# A nanobody on the strands of a wheat Clp ATPase domain

The surface this nanobody covers is a set of beta strands and flanking loops on a Clp ATPase C-terminal domain-containing protein from wheat (Triticum). Hydrophobic side chains lie there beside acidic and small polar ones.

The target: MLTNGKGRTIDFKNAIIIMTSNLGSKYLTTIMTGEKPLEVARNLVMEKVQKFFKPELLNMISEIVIFESLSYEQMKEVAKLQIKNVVARVANKGISMSTTDALLDVIMSESHNPMYGARPIRRWVERNVITMLSEMLVKGEAGEGSTIFIDATHDKKGLKYEVVKMPVLDFSSA

The starting nanobody: QVQLVESGGGLVQAEGSLRLSCLVSGDTFSTALLGWYRQAPGKQREFVARITPDGRTNYADSVRGRFTISKDNSKKTLYLQMGSLQPEDTAVYYCRLYRFDKYWGQGTQVTVSS

Here is the predicted structure of the unmutated complex.
């Protein structure tokens, strides 16, 4: 019988217990780089698991599940989702935001690290896109009726952006 | 290189209708701010309508309720449906694309006779 942090006794007869760990994750990233076959990487992870845990605990575990790292292409889909969420959020404020596939490439080149999963991508988007948008809103540079364009710079190492407020008085003078 | 080609202009009687089209070459159509402008003889070019990349629209007061802007991303074509036309709508109508750079079409003449 184990007691949770709230002082309750839990009867293991009717429970599924799930433990999670990053143990051996270094070996799984070699699959993404093509350095090792999947089966070799899984065996290395299992070897590390057997060294880390006592035999008594291993005998009590019903199943060990090894989760593979996300591929580069899967990570790019995470970046796409992060940008899609940002677009939806500003749309709720009446702001149209237009992005390009080149933006995704900048995100991947500047933040992708297979050792740390999706976290560097989310952090990069927060620091470089969300913070910029928040500053625009606070300063009044963008608001309801605005259109924001974000694209890669021509050297593909950074971002460029432009805000068009609505109504834009200089449309007639162009 | 972006090119804009207007079509659908012509001569129409008052209270009639026309539909203008603007075919856009290049791959920026779906991500651009698109619009229609017009220039009557002896007057400055004026805003008519615009549509954002996500489809939100704005109109000049003089055309609100009579004109409808729309687009078809698959055909890379911008439209202006003009209804209840009046002689003061007579002008050369221009298509405009804006995405960091500004591009204009050559214009199409619309003439409304009384």

Numbering runs sequentially along each chain, without an antibody scheme. All structures and effects here are computed predictions, judged at the interface, and none is measured. Each step edits the best design so far, called the parent, and every edit is to the nanobody.

## CDR3 and its neighbors

Step 1, F100M in CDR3, is strongly disfavored by the calculation. The parent's phenylalanine lies against target F149, D151, K160, Y161 and E162, whereas the methionine variant has no reliable placement on the target. A flat, rigid ring probably covers this patch better than a flexible chain can.

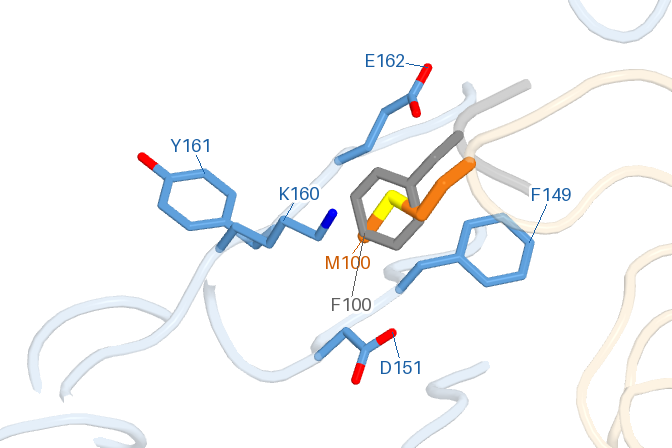
F100M beside target F149, D151 and K160 to E162, with the old side chain gray, the new one orange and target residues blue. Here and below, any dashes link polar atoms that lie close in one sampled model; a bond that most other predictions lack is treated as absent in the text.

In step 2, K102M is predicted to be harmful. This CDR3 lysine only grazes the target's terminal A174, yet without it the complex becomes uncertain. So faint a contact doesn't explain the loss, though the positive charge may matter near an acidic stretch of the target.

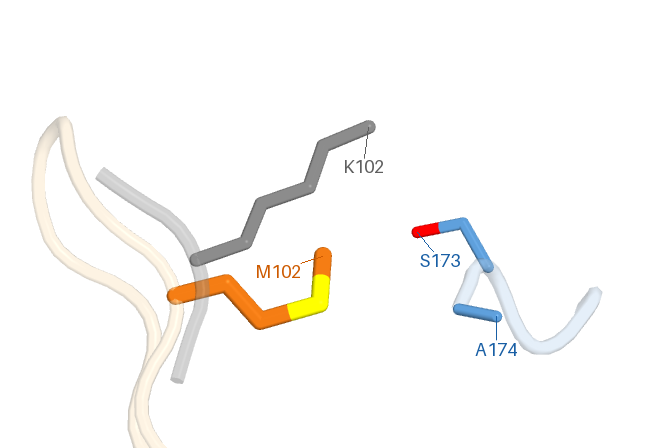
K102M with target S173 and A174.

Step 3 combines N58F in CDR2 with R99N and F100Y in CDR3, and the calculation strongly disfavors the set. In the parent, N58 brushes target M166, while R99 rests on target F149 and forms a salt bridge with D151. The variant has no dependable binding position. Removing that charge or adding a hydroxyl to the F100 ring could each be costly, but the edits can't be separated.

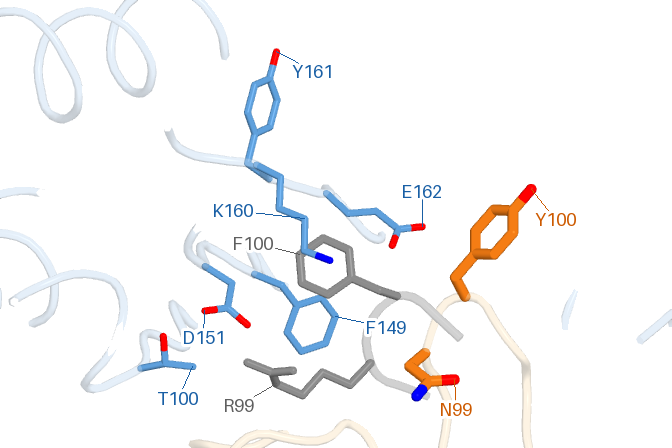
F100Y and R99N, laid onto the parent's pose, near target F149, D151 and E162.

## CDR2 and the flanks of the site

Step 4 brings R50F, P53T and D54Q to CDR2 and is predicted to be very harmful. Beforehand, R50 meets target M166, P53 sits against target S98 and T147, and D54 hydrogen-bonds to target S96. Afterward, the model can't settle on a complex. Replacing the proline may loosen the loop, although any of the three could be responsible.

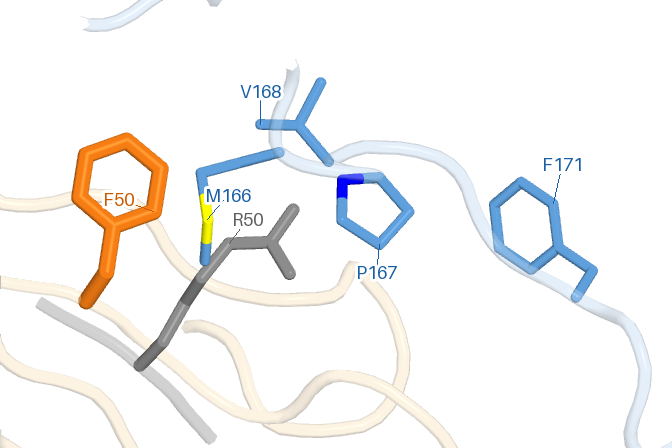
R50F near target M166, P167, V168 and F171.

R50Y, R96H and Y98L, together in step 5, are also strongly disfavored. R96, at the base of CDR3, has no lasting target contact, but Y98 touches target F149, E162 and V164 and hydrogen-bonds to E162. Leucine can't supply that bond, which is one possible reason the variant finds no clear position. The ring replacing R50 beside target M166 is another.

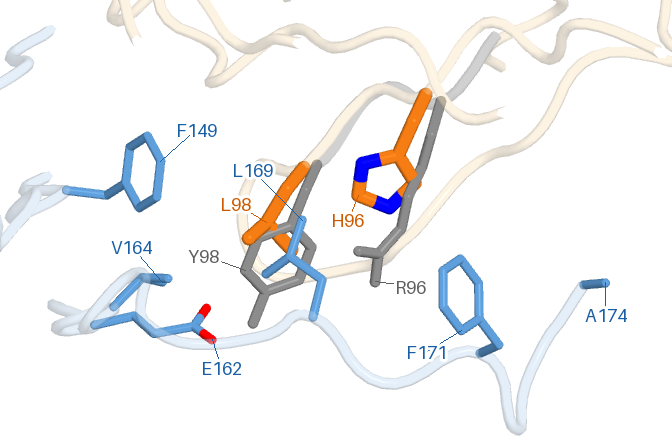
Y98L and R96H with target F149, E162, V164 and F171.

Step 6 tries R96M alone, and it is predicted to be harmless. Neither arginine nor methionine keeps steady contact with the target, so the charge seems dispensable here. With nothing gained, the parent stays.

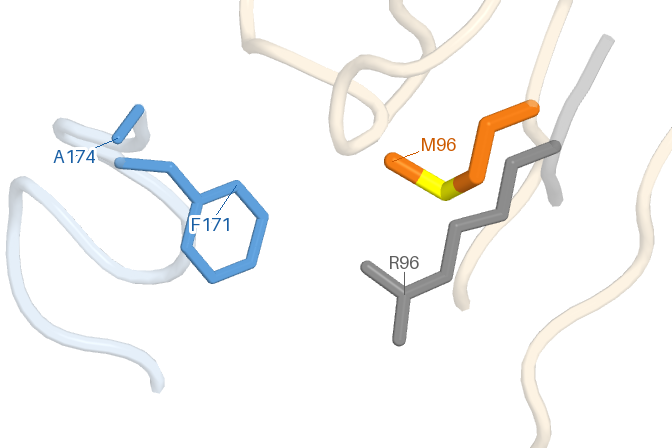
R96M near target F171 and A174.

## The central strands and their rim

Step 7 pairs L33I in CDR1 with Y98H in CDR3, and the calculation favors it. Leucine reaches only target V164, while isoleucine, which branches closer to the backbone, also reaches T147 and F149. Histidine keeps the hydrogen bond to target E162 and the contact with V164 but leaves F149, and nanobody P53 loses touch with target T147. The wider reach of I33 may outweigh those losses, though neither edit is tested alone. Both carry forward.

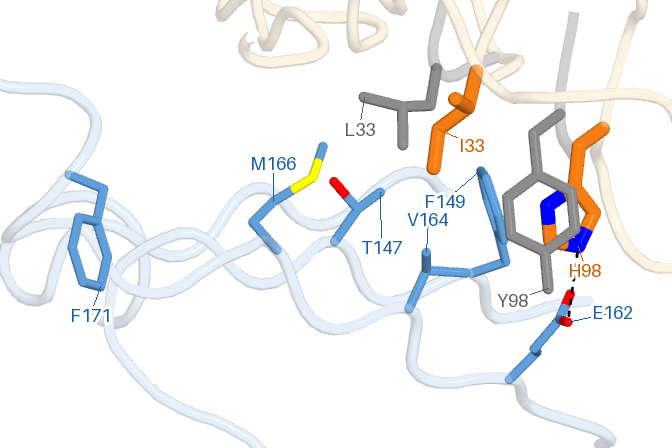
L33I and Y98H around target T147, F149, E162 and V164.

N58Y, step 8, is predicted to be helpful and joins the parent. Asparagine in this CDR2 position lies against target M166, and the larger tyrosine extends to G145 as well. Nearby, P53 regains target T147 and R56 hydrogen-bonds to the backbone of target A91. The benefit may come from the ring itself or from a resettling of the loop.

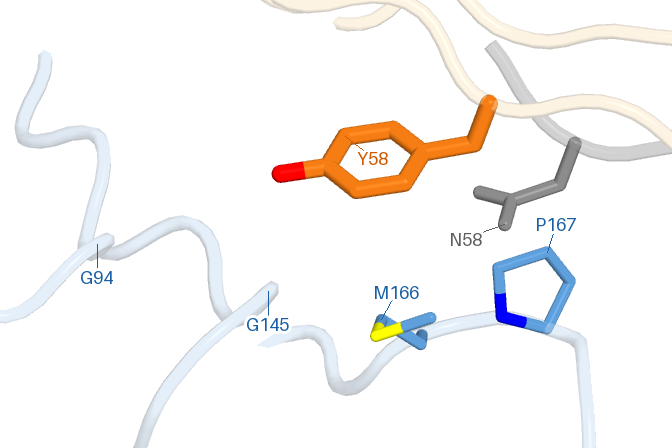
N58Y with target G145, M166 and P167.

Step 9 makes T31Y in CDR1 and R99S in CDR3, a pair the calculation strongly disfavors. T31 hydrogen-bonds to target S98 through the backbone, a bond tyrosine could in principle keep if its bulk fits. Serine lacks both the reach and the charge that R99 brings to target F149 and D151. No trustworthy arrangement emerges, and either edit could be the cause.

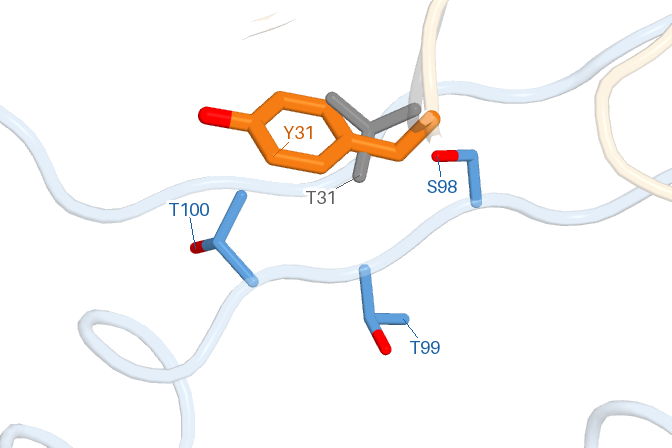
T31Y, laid onto the parent's pose, beside target S98, T99 and T100.

For step 10, I33M, the prediction is harmful. Methionine holds on to target T147 and V164 but loses F149. New contacts from R56 to the backbone of target G94 and from F100 to target I150 don't make up the difference. A compact, branched side chain seems to fit among these strands better.

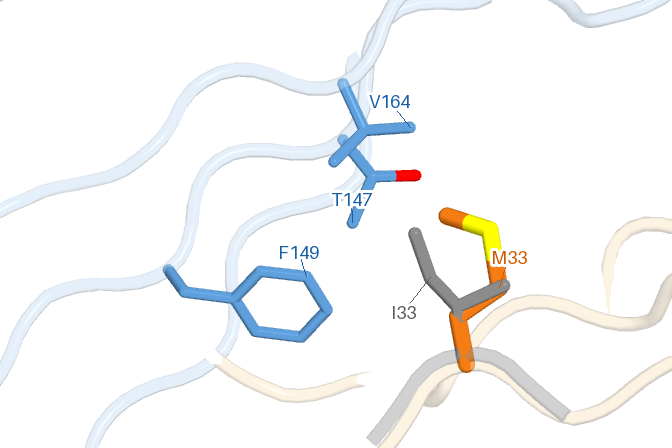
I33M against target T147, F149 and V164.

## Around the target's aromatic and acidic residues

Step 11 combines A32G, R50A and R99Y and is favored by the calculation. Position 32 in CDR1 skims target F149 both before and after. R50, which in this parent hydrogen-bonds to the backbone of target K165 and touches P167, becomes an alanine with no steady partner. Y99 trades arginine's salt bridge for a hydrogen bond to target D151 and lies against both D151 and F149.

The neighbors shift too. H98 reaches target F149, Y58 leaves G145, and R56 exchanges target A91 and G94 for hydrogen bonds to T147 and the S146 backbone. A closer fit around F149 may be the advantage, but credit belongs to the trio, and all three enter the parent.

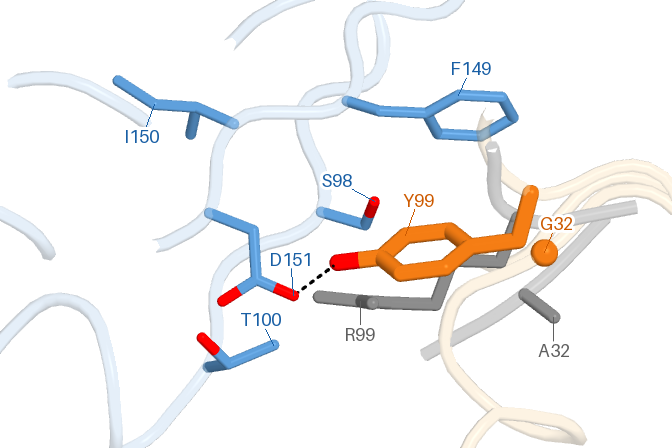
R99Y and A32G near target F149, I150 and D151.

R96H on its own, step 12, is predicted to be harmless, and the parent is unchanged. By now R96 forms a salt bridge with target D170. Histidine makes no lasting contact, and R56 loses its hydrogen bond to target T147. That so little follows suggests the bridge contributes little.

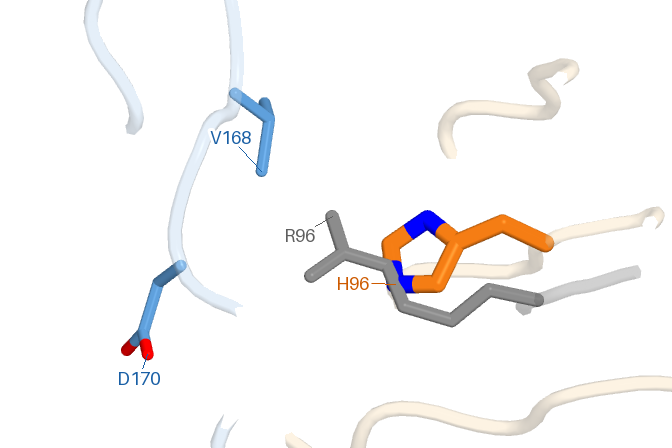
R96H with target V168 and D170.

The calculation strongly disfavors step 13, Y99S. Serine only brushes target F149 and E162, and the hydrogen bond to D151 is gone. H98 also loses target F149 and R56 its bonds to S146 and T147, though F100 picks up I150. Both side chains carry a hydroxyl, so the difference is probably the ring, which covers F149 and holds that hydroxyl within reach of D151.

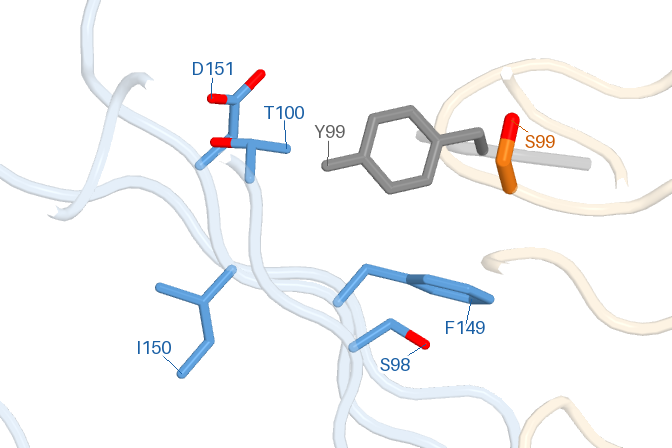
Y99S beside target F149, I150 and D151.

## CDR1 and CDR2 along the strands

Step 14, G32F, is predicted to be very harmful. Glycine makes glancing contact with target F149, and phenylalanine keeps no steady contact at all. The contacts don't explain so large a drop. The ring may crowd CDR1 or change its shape.

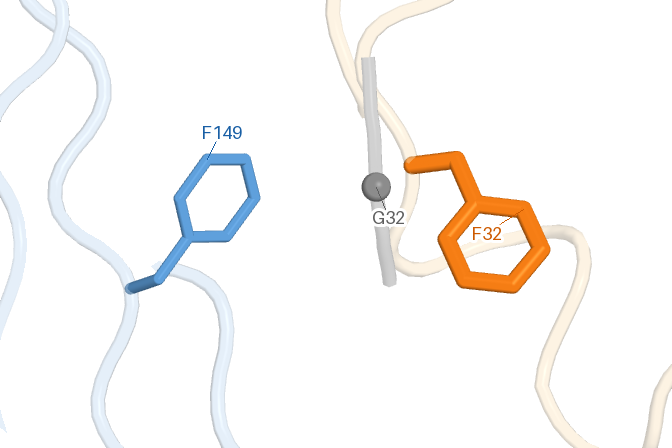
G32F near target F149.

D54N, R56K and H98T make up step 15, which the calculation disfavors. N54 stays against target S96 and adds a backbone hydrogen bond to it. Lysine, however, loses arginine's hydrogen bonds to target T147 and the backbone of G145 and S146, and merely skirts that loop. T98 gives up target E162 and V164, hardly reaching F149, and F100 loses its backbone bond to E162. Nanobody T31 and Y37 gain contacts with target S98 and F171, respectively, but the lost hydrogen bonds plausibly count for more.

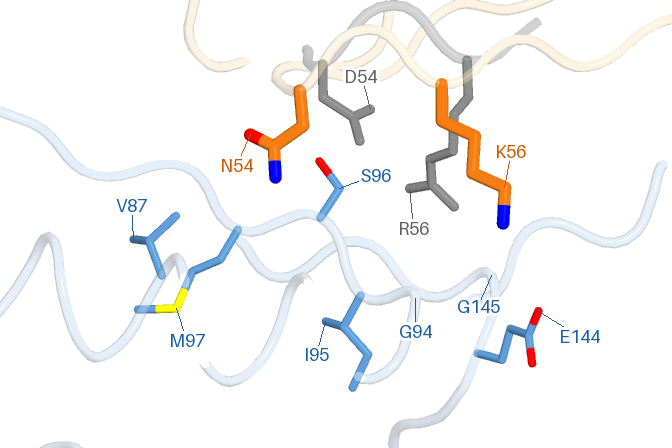
R56K and D54N with target G94, S96, E144 and G145.

Step 16 restores two starting residues, I33L and Y99R, and is predicted to be harmful. Leucine again reaches only target V164, and arginine recovers its salt bridge with D151. H98 loses target F149, T52 picks up S96, and R56 swings from S146 and T147 back to A91 and G94. Thinner coverage of F149 is a likely cost, though it can't be assigned to one edit.

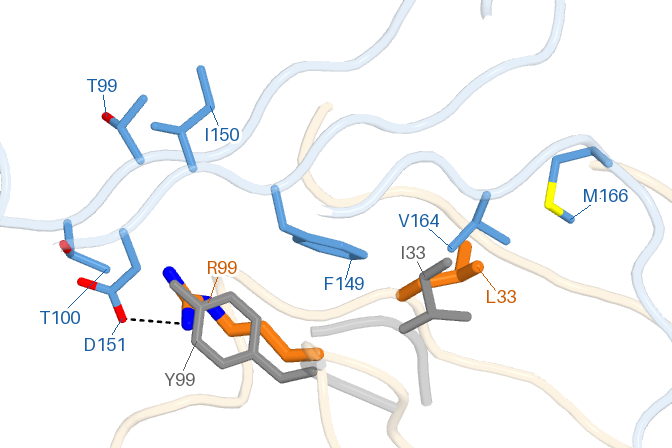
Y99R and I33L around target F149, D151 and V164.

G32Y, in step 17, is strongly disfavored. Where glycine just touches target F149, tyrosine leaves the nanobody without a well-defined position. Two aromatic residues have now fared badly here, while alanine and glycine are both accommodated, which suggests that space is limited.

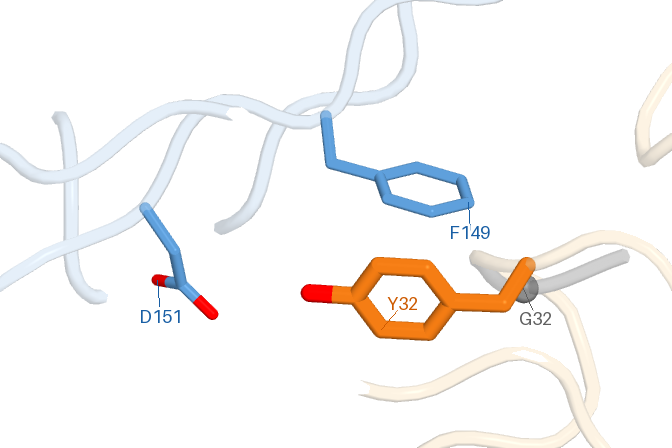
G32Y, laid onto the parent's pose, near target F149 and D151.

In step 18, Y58T is predicted to be harmless and is not adopted. The contact moves from target M166 to P167. Tyrosine helped in step 8, but it has since lost target G145, and in this parent a smaller residue seems to serve about as well.

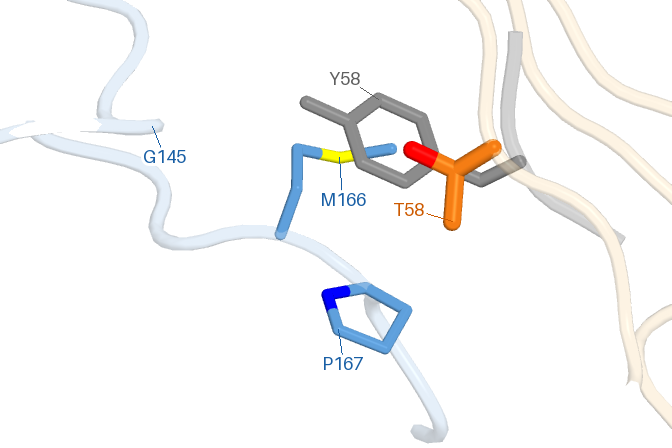
Y58T with target G145, M166 and P167.

## What this surface asks of a binder

The best design overall comes from step 11 and carries A32G, L33I, R50A, N58Y, Y98H and R99Y. The calculation favors it strongly over the start and gives it a well-defined interface.

Its sequence: QVQLVESGGGLVQAEGSLRLSCLVSGDTFSTGILGWYRQAPGKQREFVAAITPDGRTYYADSVRGRFTISKDNSKKTLYLQMGSLQPEDTAVYYCRLHYFDKYWGQGTQVTVSS

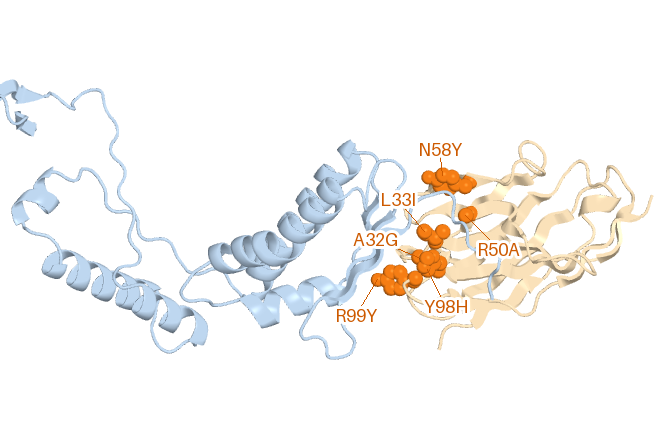
The final complex, with the target pale blue, the nanobody pale orange and side chains that differ from the start as orange spheres.

The predictions favor surrounding target F149. On the nanobody, that means a branched isoleucine at 33 spanning target T147, F149 and V164, and a phenylalanine at 100 lying across the neighboring strands. Positions 98 and 99 do best with rings that also hydrogen-bond, histidine to target E162 and tyrosine to target D151.

At the edges, the favored design keeps nanobody T31 and P53 against target S98, D54 against S96, and R56 bonded to target G145 through T147, though none of these is tested alone. Lysine is preferred to methionine at nanobody position 102, where it ends up in a salt bridge with target D170. Positions 96 and, in the final setting, 58 are more forgiving, and 50 can be small.

The predictions argue against aromatic bulk at nanobody position 32, serine at 99, and methionine at 33 or 100. Close, well-shaped coverage of the central strands appears to matter more than adding up salt bridges.